Biochemist: The target is the bacterial fatty-acid oxidation protein subunit alpha, with this sequence: MAKLEQYRENIQKLLEEYAAFGRGDRQVETELIFDTTRDHYQIVHVGWQGDRRVYGCILHLDIKDGKIWLQHNGTENDIAQELVEMGVPKSDIVIGFHSPFKRQFTEYAIS

The starting design is a 67-residue minibinder: GGPILLPFNPNATVAQLEKVSTSHLRDQAEFDRRVVESAKGDPVSAVRGARRQKQLDDVLAILRARQ

Predicted complex (target, then binder):
């Protein structure tokens, strides 16, 4: 399987696992948003808790120029390390929510 | 209600897990089981699978003790 297609499968599997968590508030839905053509992948919570609007991205990953960009991580889990443990080399992961300056001090790619 | 819950870090200690509600631990066990199952027969994912198996064992032991 080609590297790019493998990364798409890894991201979708990872997000499907996280989206399946819990059966919590039925007024709040967990939406998987997968654009496999443009390589944008998200989990979003959408709904209500009583009168409080719940809307937010839980996880956002892109594939750009053959690398996985972790754009947002709203979990307490090390998502980049989980990708490594699924076979993605650190040189193919960019911590997108860090500035380019901060990326220099990680084991991951700068860009 | 309360905050929307998400899966625990696989490095959560037994002491940390023992403070967690029974309903959250049940959701955690289901999550860990899915990760273990998806790693099954895949040597690339063996570490990821092993960490979640360990957490699953801890969570199930706590749940059994609460019955």
């Amino acid at each position: 399987m080609a590297k790019l297609e493998q990364y798409r499968e890894n991201i979708q599997k990872l997000l499907e696992e996280y989206a399946a968590f819990g059966r919590g508030d039925r007024q709040v839905e967990t939406e998987l948003i997968f654009d496999t053509t443009r390589d944008h992948y998200q989990i979003v919570h959408v709904g209500w808790q009583g009168d409080r609007r719940v809307y937010g991205c839980i996880l956002h990953l892109d594939i750009k120029d053959g690398k996985i960009w972790l754009q947002h991580n709203g979990t307490e889990n090390d998502i980049a390390q989980e990708l490594v443990e699924m076979g993605v080399p650190k040189s193919d992961i960019v911590i997108g929510f860090h500035s380019p300056f901060k990326r220099q001090f990680t084991e991951y790619a700068i860009s | 209600g309360g905050p929307i819950l998400l899966p625990f870090n696989p490095n959560a200690t037994v002491a940390q897990l023992e403070k967690v509600s029974t309903s959250h631990l049940r959701d955690q066990a289901e999550f860990d089981r899915r990760v273990v199952e998806s790693a099954k027969g895949d040597p690339v994912s063996a570490v990821r699978g092993a960490r979640r198996q360990k957490q699953l064992d801890d969570v199930l032991a706590i749940l059994r003790a609460r019955q």

Where do they meet?

Structural biologist: All the structures and outcomes here are computed rather than measured, so real binding may differ. A loop near the binder's N-terminus runs across target residues including Val28, His45, Ile58 and Thr75. The binder's second helix lies against the target's Glu17, Tyr18 and Phe21, and its third faces the target's Glu82, Glu85 and Met86.

Biochemist: Would you expect p.Asp27His to help this binder engage the target?

Structural biologist: No, it should hinder engagement. Asp27, in the second helix, rests against the target's Phe21 and Gly22. Histidine keeps those contacts, and binder Leu5 also reaches Phe21, so the contacts don't explain the decline. Aspartate stays.

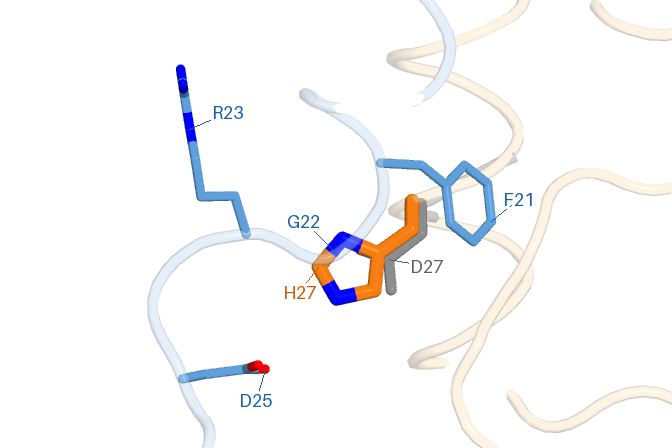
The p.Asp27His site near target Phe21, Gly22 and Arg23, with the old side chain gray, the new one orange and target residues blue. Only one of the repeated predictions is pictured each time, with dashes for its possible hydrogen bonds; the description keeps to bonds found in a majority of the models.

Biochemist: Does p.Asp27Phe reduce binding?

Structural biologist: Yes, predicted binding drops. Phenylalanine still meets the target's Phe21 and Gly22, but binder Asn9 loses its hydrogen bond to the backbone of target Glu76. Accommodating the ring may shift the binder enough to disturb its loop.

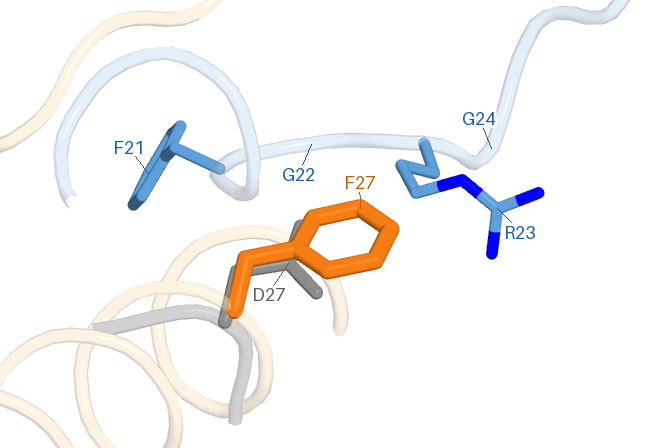
The p.Asp27Phe site with target Phe21, Gly22, Arg23 and Gly24.

Biochemist: Is the p.Asp27Tyr variant a stronger binder than the starting design?

Structural biologist: No, it is predicted to be far weaker, and it can't be placed reliably on the target. All three rings fare worse than aspartate, which suggests that this spot beside target Gly22 suits something smaller or negatively charged, despite the aromatic neighbor.

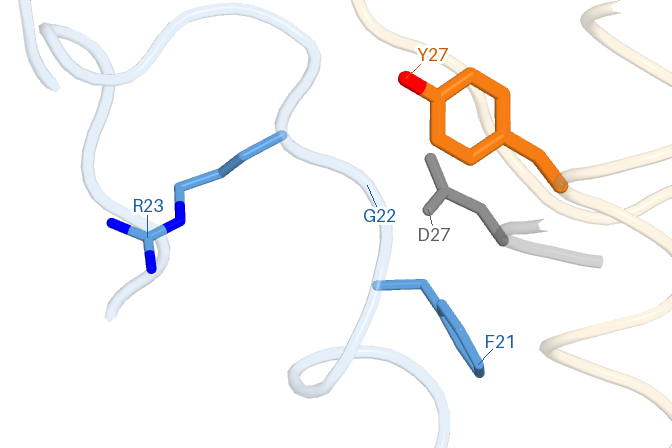
The p.Asp27Tyr site with target Phe21, Gly22 and Arg23.

Biochemist: Would you expect p.Leu6Val to improve engagement?

Structural biologist: No, it should weaken it. Leu6, in the binder's loop, touches the target's Ile58 and Thr75, while the shorter valine reaches only Thr75. Binder Ile4 also leaves target Val28 and Val54, and binder Gly2 loses its backbone hydrogen bond to target Gln49. New contacts, from binder Pro3 to Gln49 and binder Asn9 to target Asn77, apparently don't compensate. Leucine stays.

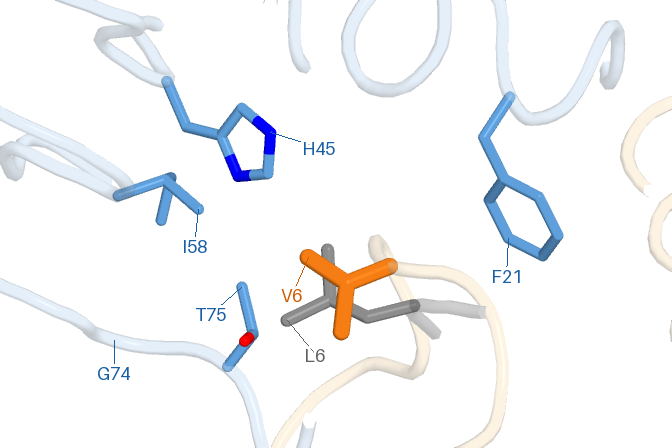
The p.Leu6Val site with target Phe21, His45, Ile58 and Thr75.

Biochemist: Does p.Phe31Arg reduce binding to the target?

Structural biologist: Yes, the prediction is a steep drop, with no dependable bound arrangement. Phe31 extends from the second helix onto the target's Glu17, Tyr18 and Phe21. Arginine could in principle pair with the glutamate, but this largely aromatic patch probably needs the nonpolar ring.

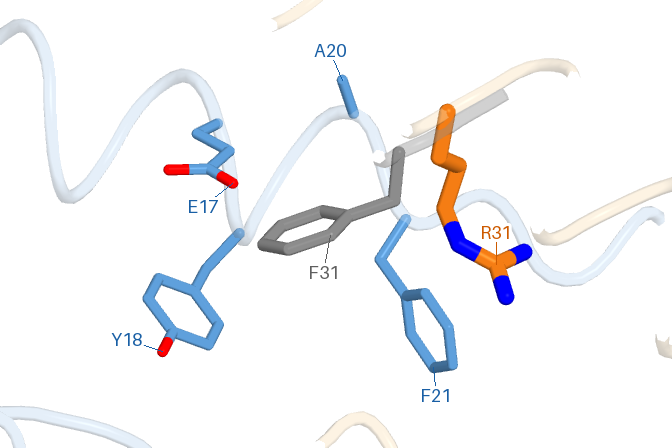
The p.Phe31Arg site with target Glu17, Tyr18, Ala20 and Phe21.

Biochemist: Is the p.Ser38Lys variant stronger than the best design so far?

Structural biologist: No, it is expected to bind much more weakly. Ser38, in the second helix, hydrogen-bonds to target Glu17. Lysine lies against that glutamate without forming a salt bridge, so it seems to give up a well-placed polar contact for little return, even though binder Asn9 gains a backbone hydrogen bond to target Asn77.

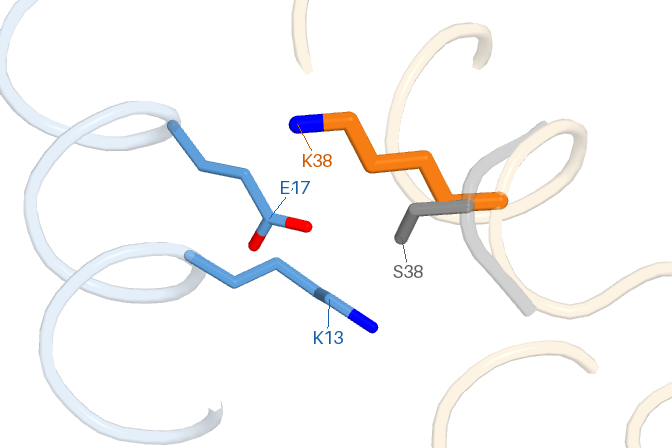
The p.Ser38Lys site with target Lys13 and Glu17.

Biochemist: Should p.Ser45Asn help the binder engage?

Structural biologist: No, it is predicted to hinder it. Ser45, in the third helix, only grazes the target's Glu85 and Met86. Asparagine makes fuller contact with Met86, but a polar amide may be a poor partner for that greasy side chain. The starting design remains the best so far.

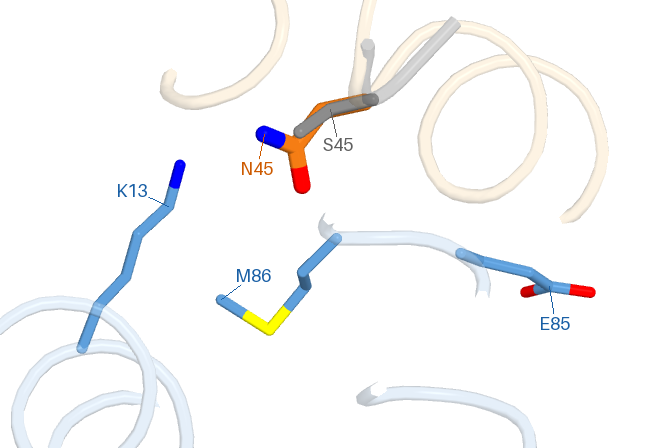
The p.Ser45Asn site with target Lys13, Glu85 and Met86.

Biochemist: Does p.Phe8Ile reduce binding?

Structural biologist: No, it increases predicted binding, and the mutation is carried forward. Either residue at this loop position just brushes target Asn77, so the contacts offer no explanation. Isoleucine branches close to the backbone and might help the loop hold a suitable shape.

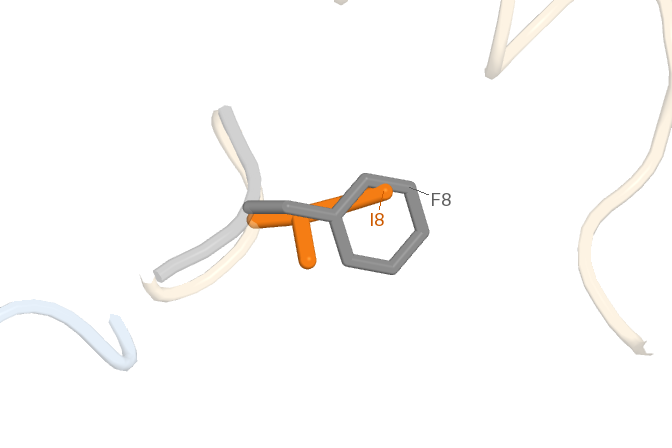
The p.Phe8Ile site, with no target residue close enough to be drawn.

Biochemist: Is the p.Leu6Phe + p.Arg52Glu variant stronger than that Ile8 design?

Structural biologist: No, it is computed to be far weaker, with no trustworthy placement on the target. Binder Leu6 sits against target Ile58 and Thr75, where a ring might be crowded. Arg52, in the third helix, hydrogen-bonds to target Asn77 and forms a salt bridge with target Glu82, which a glutamate would tend to repel. Either mutation could be responsible, and neither is kept.

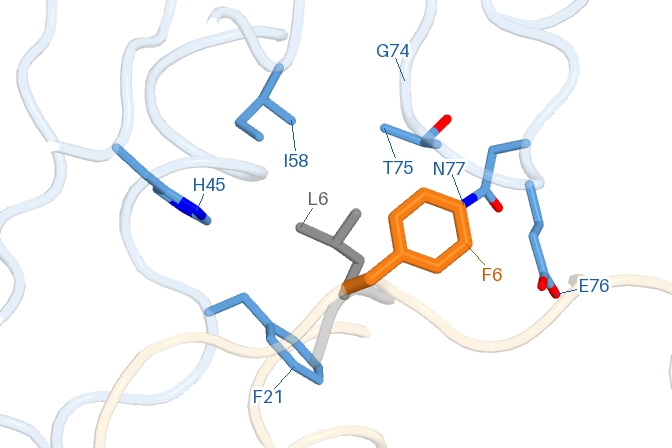
The p.Leu6Phe site, with the variant laid onto the earlier design's pose near target His45, Ile58, Thr75 and Asn77.

Biochemist: Would you expect p.Ile8His to help engagement?

Structural biologist: No, it should hinder it severely. Isoleucine skims target Asn77, and histidine skims both that and Glu76, too small a difference to account for the drop. Position 8 may matter through the binder's own structure, where a nonpolar side chain could fit better. Isoleucine stays.

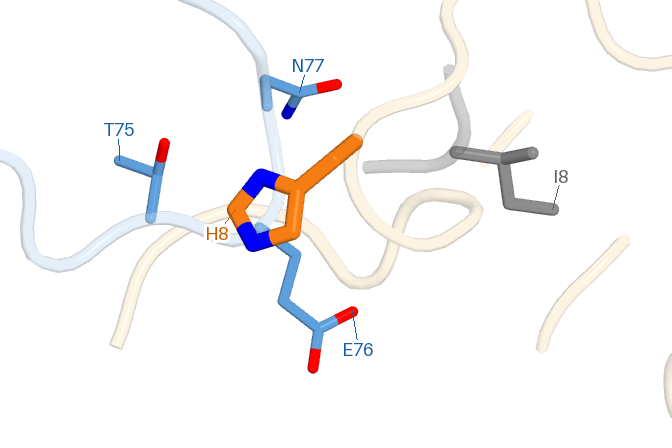
The p.Ile8His site, with the old binder laid onto the new pose near target Thr75, Glu76 and Asn77.

Biochemist: Does p.Leu6Met weaken binding?

Structural biologist: No, predicted binding roughly holds. Methionine keeps leucine's contact with target Ile58 and gives up Thr75. Compared with valine, a longer, flexible hydrophobic side chain seems a better substitute here. With no clear gain, leucine remains.

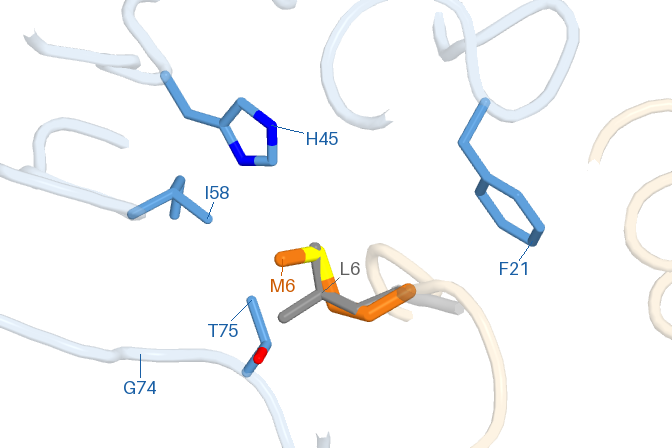
The p.Leu6Met site with target Phe21, His45, Ile58 and Thr75.

Biochemist: Is p.Ile8Val + p.Asp27Ala a stronger binder than the best design so far?

Structural biologist: No, much weaker in the prediction. Val8 stays at the fringe of target Asn77, while Ala27 keeps target Phe21 but loses Gly22. Binder Leu6 leaves target Ile58, although binder Ile4 gains target Gln49, and binder Leu5 and Gln28 settle against Phe21. The interface appears to shift, but the two mutations' effects can't be separated. Both are dropped.

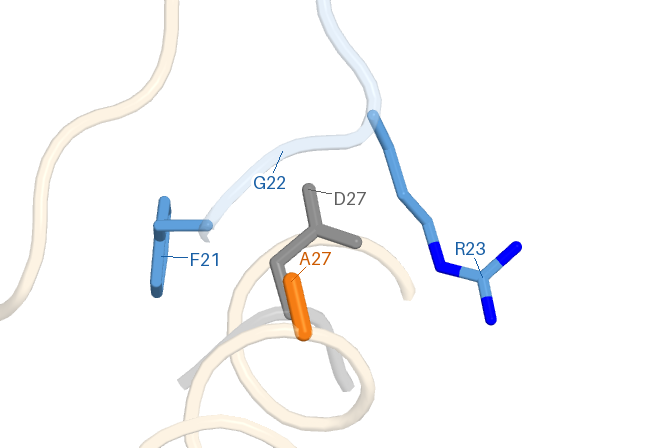
The p.Asp27Ala site with target Phe21, Gly22 and Arg23.

Biochemist: Would you expect p.Val47Ala to help?

Structural biologist: No, modelled engagement seems unaffected. Valine and alanine both touch target Glu85 from the third helix, so valine's extra methyl groups probably add little beside that charged residue. Val47 is retained.

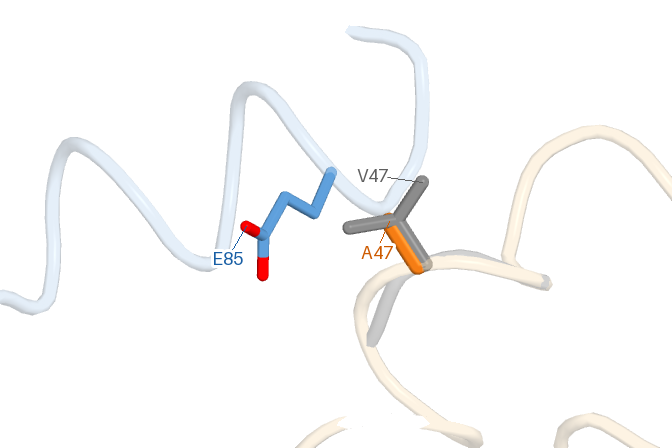
The p.Val47Ala site with target Glu85.

Biochemist: Does p.Gly2Pro reduce binding to the target?

Structural biologist: No, it is predicted to increase it, and Pro2 joins Ile8 in the best design so far. The backbone hydrogen bond to target Gln49 is present before and after. Glycine is very flexible and proline is constrained, so the end of the loop may have less freedom to lose on binding.

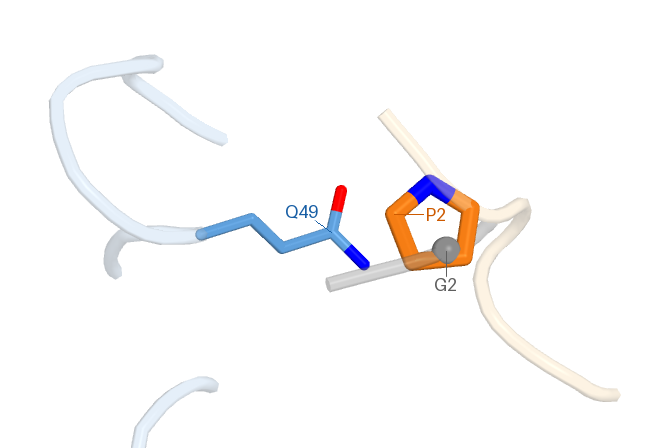
The p.Gly2Pro site with target Gln49.

Biochemist: Is the p.Ser23Arg + p.Val35Ile variant stronger than that design?

Structural biologist: Yes, it is predicted to be stronger, and both second-helix mutations are carried forward. Binder position 23 makes no consistent target contact as serine or arginine. Val35 hardly reaches target Glu17, whereas the larger isoleucine rests against it, and binder Ser38 switches its hydrogen bond from Glu17 to target Lys13. Fuller packing is a plausible cause, but the credit belongs to the pair.

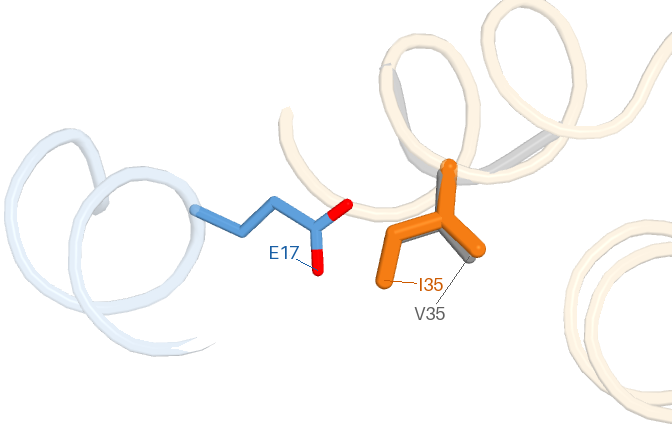
The p.Val35Ile site with target Glu17.

Biochemist: Would you expect p.Arg26Gln to aid engagement?

Structural biologist: No, predicted engagement is about the same. Arg26, in the second helix, has no lasting target partner, while glutamine hydrogen-bonds to the target's Arg23. That target arginine also forms a salt bridge with binder Asp27, but comes near the like charge of the binder's own Arg23, and binder Ile4 loses target Val54. The gains and losses may cancel, and Arg26 stays.

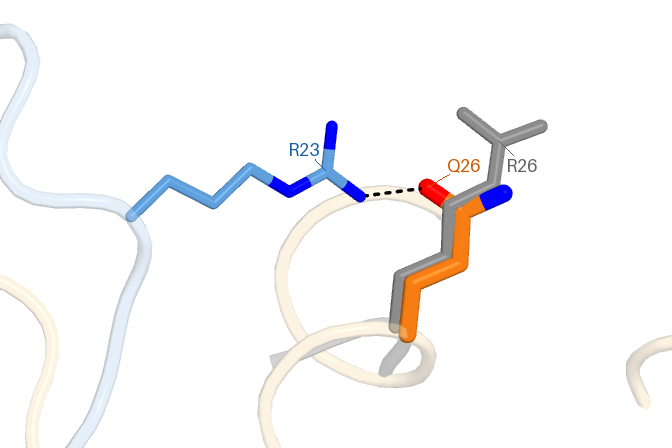
The p.Arg26Gln site with the target's Arg23.

Biochemist: Does p.Pro7Phe reduce binding?

Structural biologist: Yes, predicted binding falls sharply, and the binder's position becomes uncertain. Pro7, in the loop, nestles against the target's Tyr18 and Phe21, and its backbone hydrogen-bonds to target Asn77. Its compact ring probably both fits that surface and sets the loop's shape, which phenylalanine would struggle to reproduce. Proline stays.

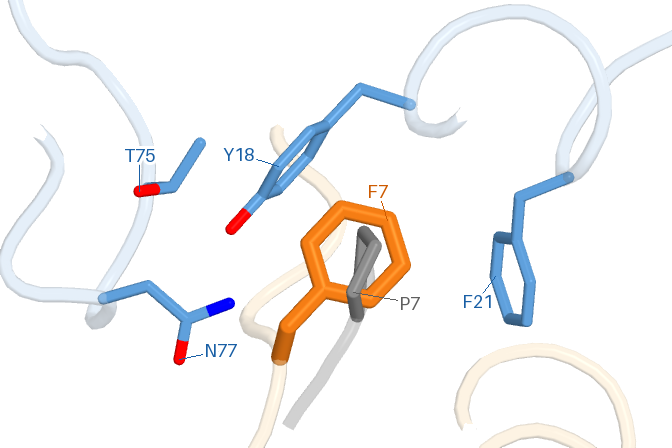
The p.Pro7Phe site with target Tyr18, Phe21, Thr75 and Asn77.

Biochemist: Is the p.Asn11Lys variant stronger than the best design so far?

Structural biologist: No, they are about equivalent in the prediction. Neither residue holds a contact with the target from this loop position, so the added charge presumably has no partner there. Asn11 remains.

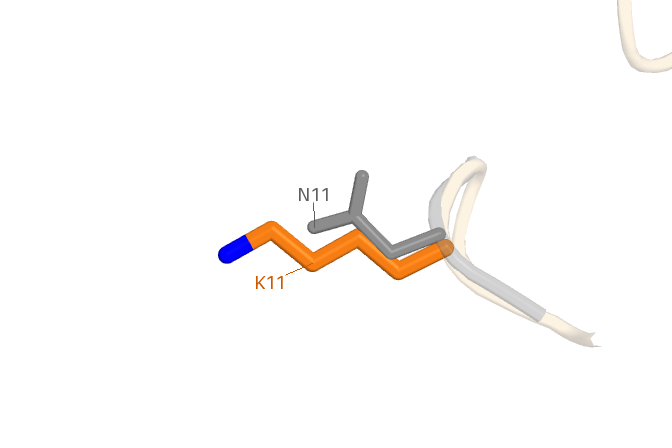
The p.Asn11Lys site, with no target residue near enough to be drawn.

Biochemist: Would you expect p.Gln28Thr + p.Ile35Val to help the binder engage?

Structural biologist: No, it should hinder engagement, so neither is kept. In the second helix, position 28 only grazes target Phe21 either way, while restoring Val35 gives up the close contact with target Glu17. That fits a useful role for Ile35, though Thr28 could also contribute to the decline.

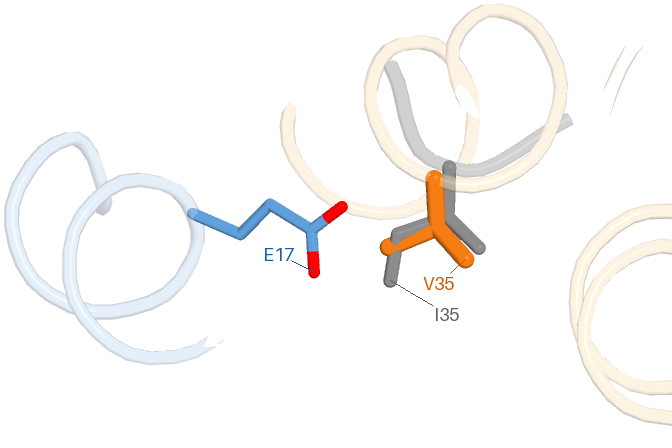
The p.Ile35Val site with target Glu17.

Biochemist: Which design comes out best overall?

Structural biologist: The one carrying p.Gly2Pro + p.Phe8Ile + p.Ser23Arg + p.Val35Ile. It is predicted to bind far better than the start, with a confidently modelled interface. Its sequence is: GPPILLPINPNATVAQLEKVSTRHLRDQAEFDRRIVESAKGDPVSAVRGARRQKQLDDVLAILRARQ

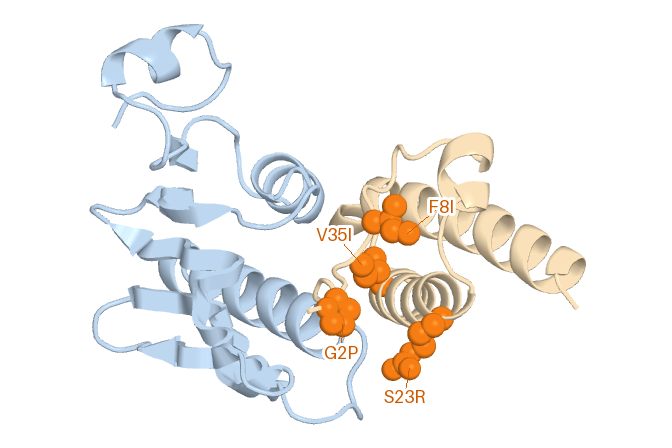
The whole final complex, with the target pale blue, the binder pale orange and side chains that differ from the start as orange spheres.

Biochemist: So what does this target want from a binder?

Structural biologist: The predictions favor a largely nonpolar, probably well-ordered loop. Binder Pro2 offers its backbone to target Gln49, Ile4 covers target Val28, His45 and Val54, and Pro7 fits against target Tyr18 and Phe21. Position 6 does best with leucine or methionine, and position 8 with isoleucine, although it scarcely meets the target.

In the second helix, they favor aromatic Phe31 on the target's aromatic patch, small acidic Asp27 beside target Phe21 and Gly22, and small polar Ser38 within reach of target Lys13 or Glu17. Ile35 against target Glu17 looks useful, though that evidence comes only from paired mutations. In the third helix, Arg48, Arg51 and Arg52 form salt bridges across the target's Glu17, Glu82 and Glu85, but no variant isolates their contributions. Binder positions 11, 26 and 47 tolerate the substitutions tried.

The predictions argue against rings at binder position 27, valine at 6, phenylalanine at 7, histidine at 8 and asparagine at 45. They also disfavor long positive side chains at 31 and 38, even with a target glutamate next door.